Biochemist: The target is large ribosomal subunit protein uL14m from Protostomia: MKLTRLRVVDNSTLGKQAMLDGKPPRCIQVYSKTGVGTIGDKVLVAIKGVKKKAVIVGVKGKKPTPMVPRFDSNNIVLIDDNGNPLGSRVLVPIPSVLRGRGEYNKLMSLCSRFV

The starting antibody Fv, with heavy (HC) and light (LC) chains each numbered sequentially, is: VH: EVQLQQSGPELVKPGASVKMSCKASGYTFAFIEMHWVKQKPGQGLEWIGYIDASNGMIKYNEKFKGKATLTSDKSSSTAYMELSSLTSEDSAVYYCARDDTADYWGQGTLVTVSA VL: DIVMTQSPATLSVTPGDRVSLSCRASQSIDSFLHWYRQKSHESPRLLIKYATELQSGIPSRFSGSGSGSDFTLSINSVEPEDVGVYYCQNSDILPYTFGSGTKLEIK

Co-folded model of the target and the binder:
């Protein structure tokens, strides 16, 4: 899945500033065997002139096609150079399917609501 | 602290295969892709490909398709590269490096192909 | 593939000199350019990421500039431990490609 822009739903300084500037991250690469990003998949994004990794935590009207030109709320959480969440809180409800996967434990610890 | 520990040097005959390892520590292995780089003696650097352990995505430099095979094991935080049908042109030091910025490198694995 | 052209091939300097190393991409790579130094018999080490961002633990005498297709690594006061080969790398479009390197020597 290749999107023009994504919504950062964490409280990281980088993510908040990009959203406030009206220049949300752009997906460069989806780390998925199918090429279509789903909940839990990692993406590489361009944000404020640099590349960052992020985890998909929301997909509006999910469509398993390689080219989905627009989703209203494809939500991501940015991760730092060591694979940890870049911010300290996630500001929206997160799909509960991620709670059973150990690699997401740090991300889940920043979430207060699940769907 | 981030460390990438590669397996030891290999002396092999033409036509054989060799599999080397890169054990990672100090970060979330699944969320940071592992790259592999070739350096022939006295020469520059050549990118082989990367593997993302979070979803098994692999990208190869077209030059190395059929020569190199990348795998990983999340439970041991280890990335592997296998080189097949070795020739003298494969004699080089092979590095693992994490992330697209290559912010940390392994110490290198020397492969010597000799009759 | 994106070709990365580095100049000069070799640079001989005296400690304390200010030096600049050039890297040119065959097409725009925005700011997705990294600089590494490789000392003899060592692994490369990241110096500058995304053209201008100094990597943690790298001395502040190193700086990077440029965007698009023309990039420069500067060392404002060369020290003897800076001897080695400096590589730039395209990280915009796969396959990632390295320049041929600039060898820095002390006179």
């Amino acid at each position: 899945m290749k999107l023009t822009r994504l919504r950062v739903v964490d409280n990281s300084t980088l993510g908040k500033q990009a959203m406030l500037d009206g220049k949300p991250p752009r997906c460069i690469q989806v780390y998925s065997k199918t090429g279509v990003g789903t909940i839990g998949d990692k993406v590489l994004v361009a944000i404020k002139g640099v590349k960052k990794k992020a985890v998909i935590v929301g997909v509006k009207g999910k469509k398993p096609t390689p080219m989905v030109p627009r989703f209203d709320s494809n939500n991501i959480v940015l991760i730092d150079d060591n694979g940890n969440p870049l911010g300290s809180r996630v500001l929206v409800p997160i799909p509960s399917v991620l709670r059973g996967r150990g690699e997401y434990n740090k991300l889940m610890s920043l979430c207060s609501r699940f769907v | 602290e981030v460390q990438l520990q590669q397996s030891g040097p290999e002396l092999v005959k033409p036509g054989a295969s060799v599999k080397m390892s890169c054990k990672a520590s100090g970060y979330t292995f699944a969320f940071i892709e592992m790259h592999w780089v070739k350096q022939k003696p006295g020469q520059g650097l050549e990118w082989i490909g990367y593997i993302d352990a979070s979803n098994g995505m692999i990208k190869y430099n077209e030059k190395f398709k059929g020569k190199a095979t990348l795998t990983s094991d999340k439970s041991s935080s280890t990335a592997y590269m296998e080189l097949s049908s070795l020739t003298s042109e494969d004699s080089a030091v092979y590095y693992c490096a994490r992330d697209d910025t290559a912010d940390y490198w392994g110490q290198g694995t020397l492969v010597t192909v000799s009759a | 593939d994106i070709v990365m052209t580095q100049s000069p091939a070799t640079l001989s300097v005296t400690p304390g000199d200010r030096v600049s190393l050039s890297c040119r991409a065959s097409q725009s790579i925005d700011s997705f350019l990294h600089w590494y130094r490789q000392k003899s018999h060592e692994s490369p080490r990241l110096l500058i990421k995304y053209a201008t961002e100094l990597q943690s633990g790298i001395p502040s005498r190193f700086s990077g500039s440029g965007s698009g297709s023309d990039f420069t690594l500067s060392i404002n006061s060369v020290e003897p431990e800076d001897v080695g080969v400096y590589y730039c790398q395209n990280s915009d479009i796969l396959p990632y490609t390295f320049g041929s390197g600039t060898k820095l020597e002390i006179k």

Structural biologist: All structures and binding effects discussed here are computed predictions, not measurements.

Biochemist: Should I worry that HC D99T might spoil binding?

Structural biologist: Yes, binding is predicted to worsen. HC D99 forms a salt bridge with target K53, whereas neutral threonine only grazes target D81. The bridges from HC E33 to target K42 and HC D100 to target K53 also disappear, suggesting that these charge pairs support one another.

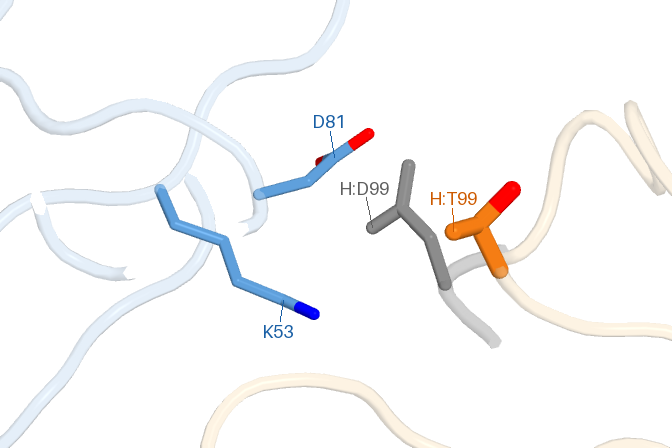
HC D99T near target K53 and D81, with the old side chain gray, the new one orange and target residues blue. In every panel, a dashed line is a polar contact in that particular model; the text goes by what most predictions agree on, which may be fewer bonds.

Biochemist: How does LC F32W/Y96W bind compared with the parent sequence?

Structural biologist: More weakly, in the prediction. LC F32 rests against target K51, but neither tryptophan finds a lasting contact, and LC Y96 has none to begin with. The larger rings apparently add no useful packing.

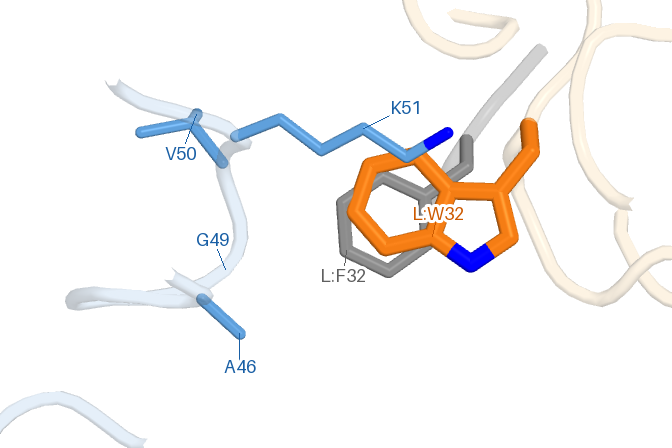
LC F32W with target A46, G49, V50 and K51.

Biochemist: Imagine changing only HC F31Q/D52S. How would affinity compare?

Structural biologist: Predicted affinity is far lower, with no reliable binding orientation. HC F31 lies against target G83, E103 and Y104, while HC D52 only brushes target Y31 and K42. Polar glutamine may replace that packing poorly, though the substitutions aren't separated.

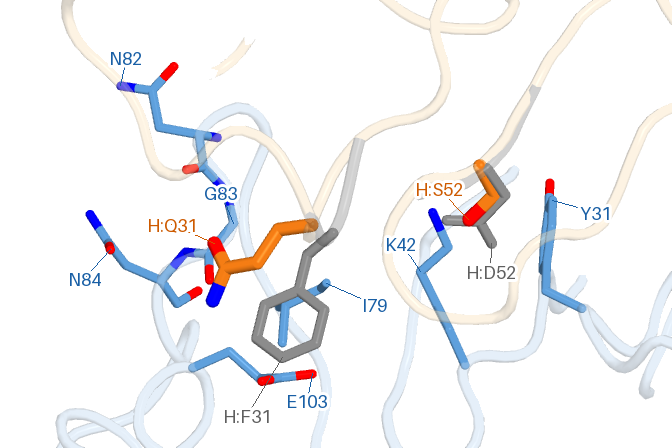
HC F31Q/D52S overlaid on the parent pose, near target Y31, K42, G83 and E103.

Biochemist: Is LC S91R cause for concern?

Structural biologist: Yes, it is expected to weaken binding. Unlike serine, the arginine engages the target, through a backbone hydrogen bond with K51. Other contacts appear too, but HC Y27 loses its packing and HC T28 its hydrogen bonds with target N82. Those losses may outweigh the gains.

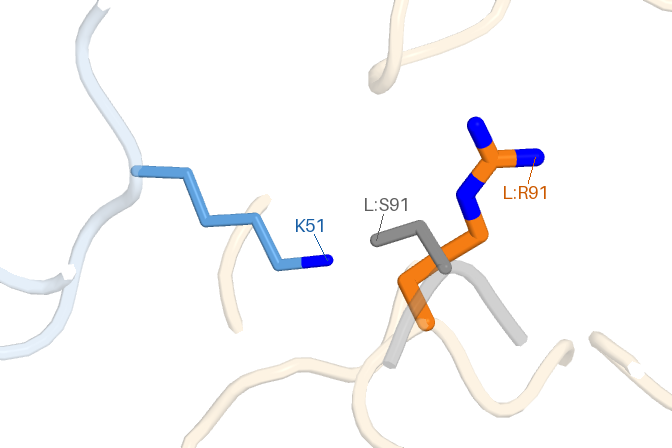
LC S91R beside target K51.

Biochemist: Describe how HC Y27L/Y50D/S54G compares with the parent sequence.

Structural biologist: Modelled binding is weaker, and the variant's placement is uncertain. In the parent, HC Y27 leans on target N82, HC S54 skims target E103, and HC Y50 has no stable partner. Losing the ring beside target N82 is one possible cause.

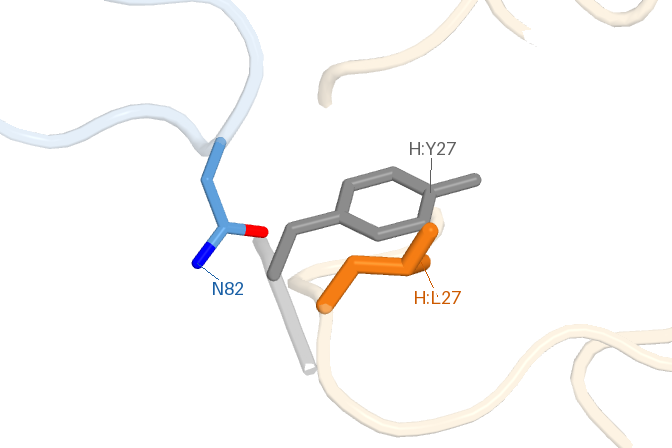
HC Y27L beside target N82.

Biochemist: Suppose the only differences are HC I32D/D103G and LC S91W. What happens to affinity?

Structural biologist: It is predicted to fall sharply, and no dependable complex emerges. Glycine removes an acid close to target D81, but HC I32D introduces another where isoleucine packs against target N82. LC S91W adds bulk at a noncontacting position. Any relief of repulsion seems overwhelmed.

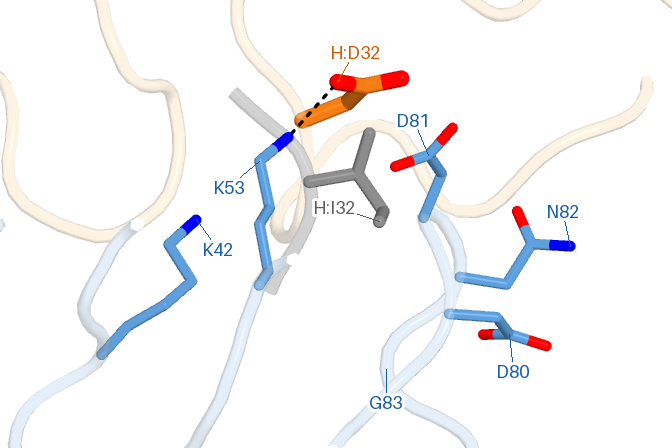
HC I32D among target K42, K53, D81 and N82.

Biochemist: Might HC E33R/D100V with LC F32Y damage binding?

Structural biologist: Yes, severely, according to the prediction, which leaves the pose unresolved. HC E33 and D100 normally pair with target K42 and K53. Reversing one charge and removing the other probably suits those lysines badly. The effect of adding a hydroxyl to LC F32, beside target K51, can't be separated out.

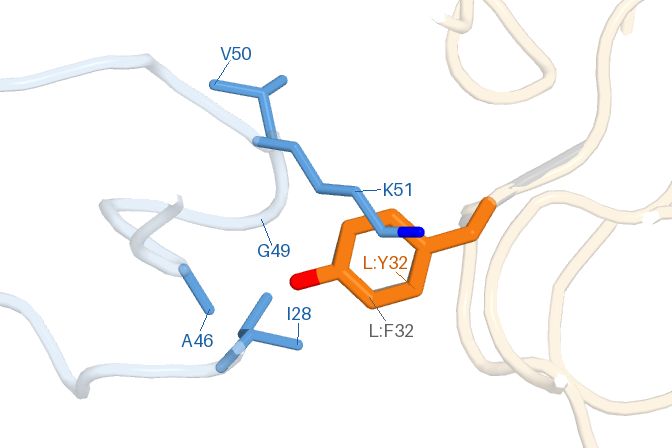
LC F32Y overlaid on the parent pose, near target I28, V50 and K51.

Biochemist: How does HC F31R/D99P compare?

Structural biologist: It is predicted to bind far more weakly, without a trustworthy pose. It gives up both the ring against target Y104 and an acid paired with target K53. Proline could also distort the third HC binding loop.

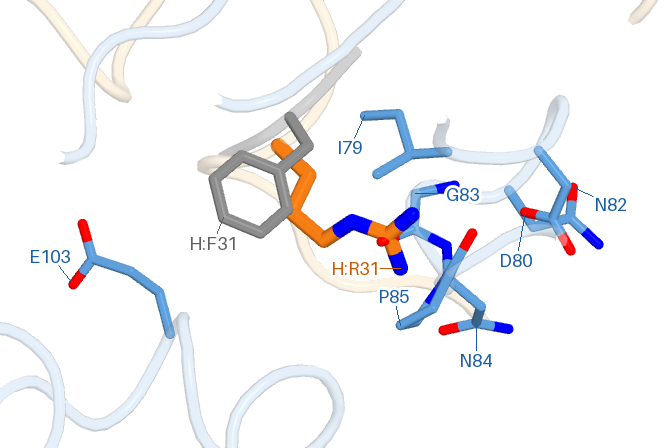
HC F31R overlaid on the parent pose, near target I79, G83 and E103.

Biochemist: Picture HC F31Y/D103F with LC S91L. Where would its affinity stand?

Structural biologist: Far below the parent's, as computed. A hydroxyl joins the ring that meets target G83, E103 and Y104, phenylalanine replaces the acid near target D81, and leucine enlarges a noncontacting residue. Crowding is conceivable, but without a credible pose the contacts can't settle it.

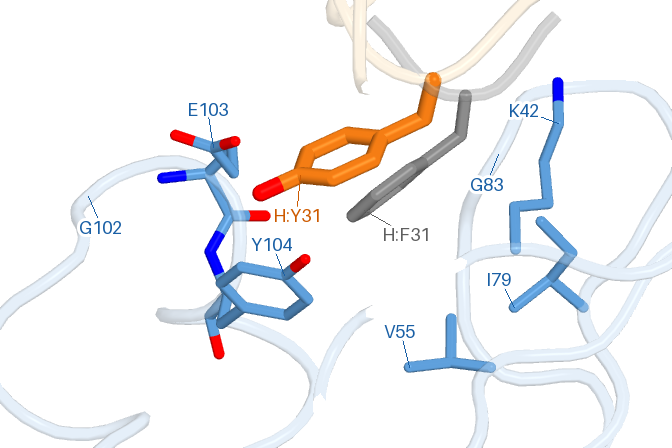
HC F31Y overlaid on the parent pose, near target V55, I79, E103 and Y104.

Biochemist: Should I be uneasy about HC F31M?

Structural biologist: No, predicted binding improves, and this becomes the parent sequence. Methionine keeps the backbone hydrogen bond to target K42 and the packing against E103 and Y104, while trading packing on target G83 for K42. HC D100 also gains a hydrogen bond to target Y31. A flexible, nonpolar chain may fit here better than a rigid ring.

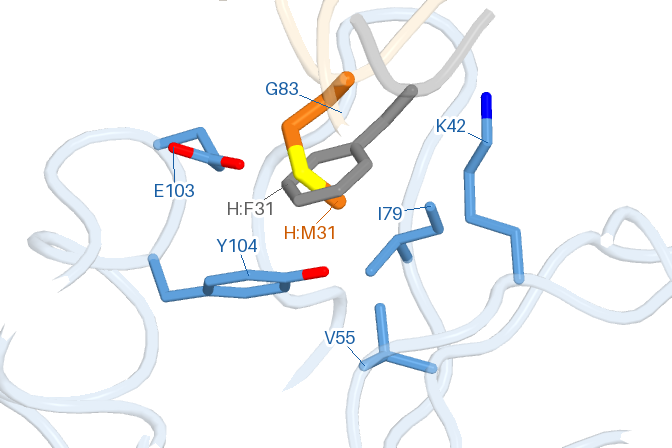
HC F31M among target K42, G83, E103 and Y104.

Biochemist: How does HC Y27R bind relative to that new parent?

Structural biologist: Far more weakly, the model suggests. Tyrosine rests on target N82, whereas arginine finds no steady partner. The antibody shifts, and HC T28 loses its backbone-to-backbone hydrogen bond with that asparagine. The ring probably helps position this loop.

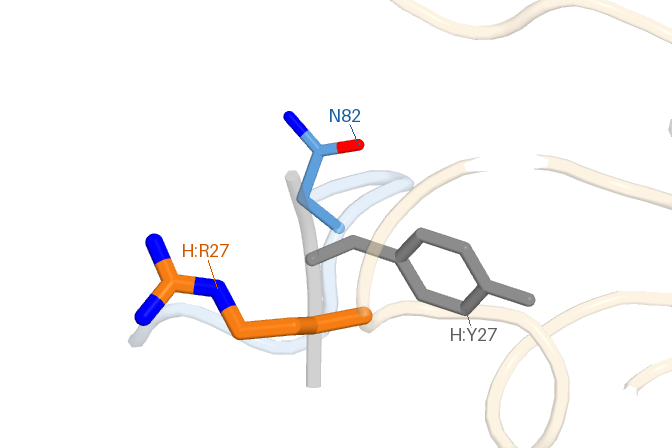
HC Y27R with target N82.

Biochemist: If only HC N55D/D100G and LC Y50F differ, how does affinity change?

Structural biologist: Expected affinity drops steeply, with no convincing pose. Glycine removes the HC D100 carboxylate that bonds to target Y31 and K53, a plausible cost. However, LC Y50, against target L44 and K51, also loses its hydroxyl, and the lightly contacting HC N55 becomes charged.

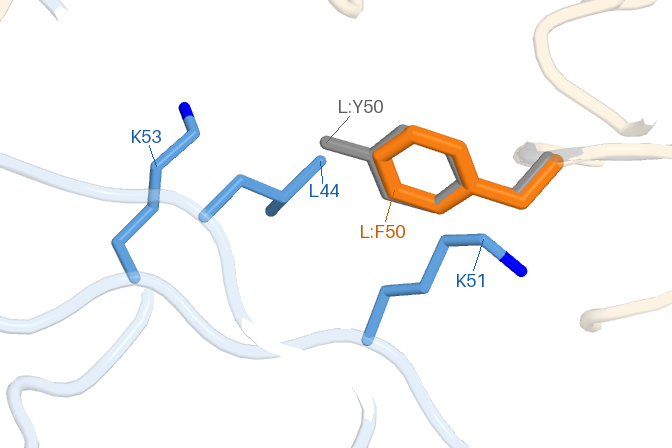
LC Y50F overlaid on the parent pose, near target L44, K51 and K53.

Biochemist: Could HC T28N with LC F32L hurt binding?

Structural biologist: No, the pair is predicted to strengthen it, and both substitutions carry forward. HC N28 keeps the backbone bond to target N82 and exchanges threonine's contacts with target N84 and E103 for packing and a hydrogen bond at G83. LC L32 still touches target I28 but swaps L44 for Q29. HC I32 now meets target G83 too, so a closer loop fit may contribute, though neither substitution is isolated.

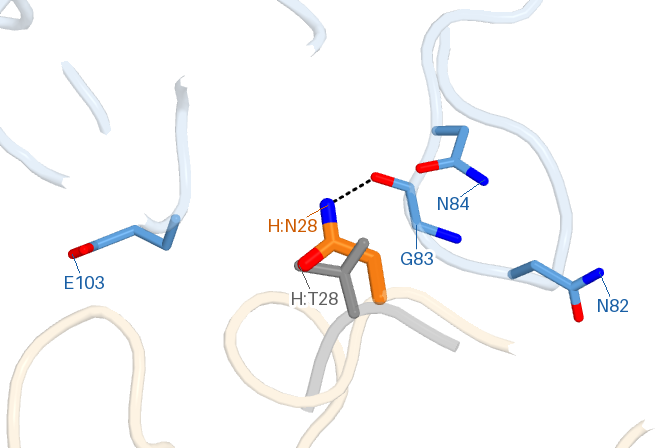
HC T28N with target N82, G83, N84 and E103.

Biochemist: Describe the binding of HC G56K with LC D92E.

Structural biologist: It is predicted to be about the same, so the parent sequence stays. HC position 56 only grazes target K33 with either residue. LC D92 hydrogen-bonds to target Q29, while glutamate scarcely touches it. The contacts don't explain why that loss is tolerated.

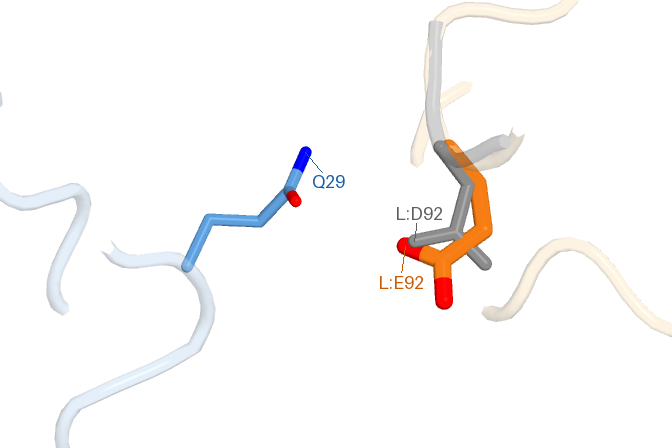
LC D92E beside target Q29.

Biochemist: Imagine HC N55K together with LC L32K/Q55Y. How would affinity compare?

Structural biologist: Predicted affinity is higher, and all three enter the parent sequence. HC K55 trades a backbone hydrogen bond with target K33 for packing and a salt bridge with target D41. LC K32 replaces packing on target I28 and Q29 with a hydrogen bond to Q29, and LC Y55 just reaches target D81. Together these seem to outweigh losing the bridge between HC E33 and target K42.

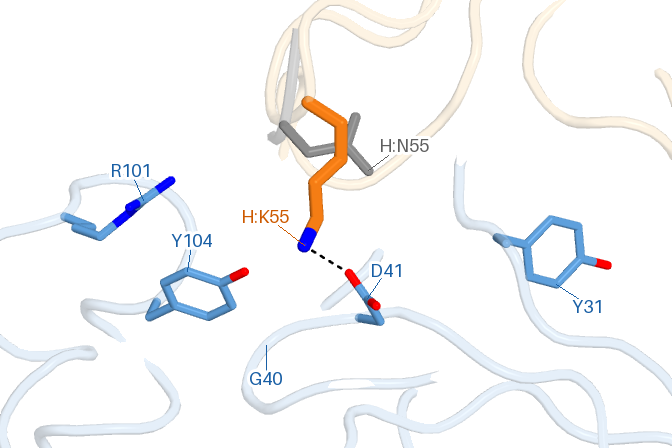
HC N55K near target Y31, G40 and D41.

Biochemist: Is there a risk in HC I32S with LC K32M?

Structural biologist: Yes, modelled binding is much worse. Serine loses isoleucine's packing on target N82 and G83, while methionine leaves target Q29 for G49, V50 and K51. The antibody shifts, losing HC Y27's packing and HC N28's backbone-to-backbone bond at target N82. The new contacts apparently don't compensate.

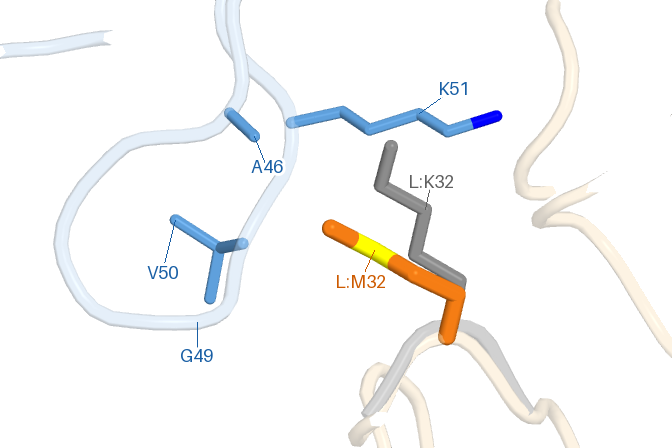
LC K32M near target G49, V50 and K51, with the parent overlaid on the new pose.

Biochemist: How does HC M31E/R98K bind compared with the parent sequence?

Structural biologist: Far more weakly by prediction, with no secure placement. Glutamate puts a negative charge where methionine packs against target E103 and Y104. Lysine keeps HC R98's charge but may not reproduce its hydrogen bonds to target N82 and the D81 backbone. Either could be responsible.

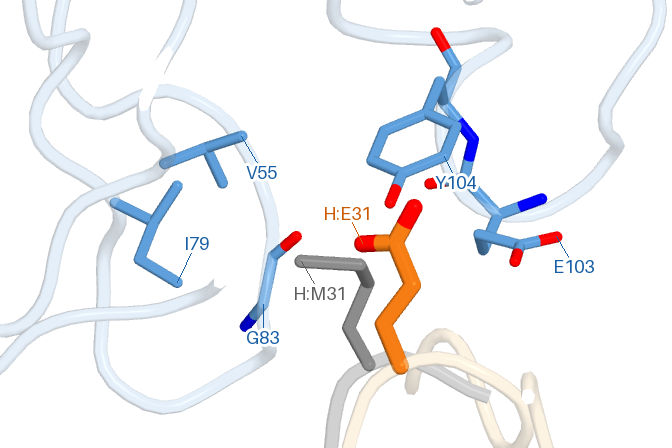
HC M31E overlaid on the parent pose, near target V55, I79, E103 and Y104.

Biochemist: Which design comes out best across the trials?

Structural biologist: The one carrying HC T28N/F31M/N55K and LC F32K/Q55Y. It is predicted to bind far better than the start, with a confidently modelled interface: VH: EVQLQQSGPELVKPGASVKMSCKASGYNFAMIEMHWVKQKPGQGLEWIGYIDASKGMIKYNEKFKGKATLTSDKSSSTAYMELSSLTSEDSAVYYCARDDTADYWGQGTLVTVSA VL: DIVMTQSPATLSVTPGDRVSLSCRASQSIDSKLHWYRQKSHESPRLLIKYATELYSGIPSRFSGSGSGSDFTLSINSVEPEDVGVYYCQNSDILPYTFGSGTKLEIK

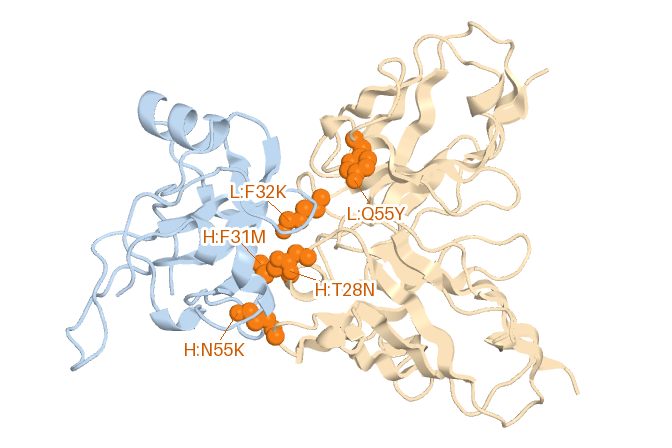
The final complex, with the target pale blue, the binder pale orange and side chains that differ from the start as orange spheres.

Biochemist: So what does this target want from a binder?

Structural biologist: The predictions favor a close fit around target N82 and G83, with an aromatic ring at HC 27, backbone hydrogen bonding at HC 28, a nonpolar side chain at HC 32 and arginine at HC 98. Against target E103 and Y104, they prefer methionine at HC 31, the only improvement isolated as a single substitution.

They also favor acids at HC 99 and 100 for target K53. Lysines at HC 55 and LC 32 appear to suit target D41 and Q29, although they arrive together. HC K74 and LC K49 bridge to target E103 and D81, but neither is varied.

Avoid removing the acids facing target K53 or loosening the loop at target N82. Variants with charged or polar residues at HC 31 or 32 also fare badly, always alongside other substitutions. In these predictions, extra contacts elsewhere don't make up for dislodging that loop.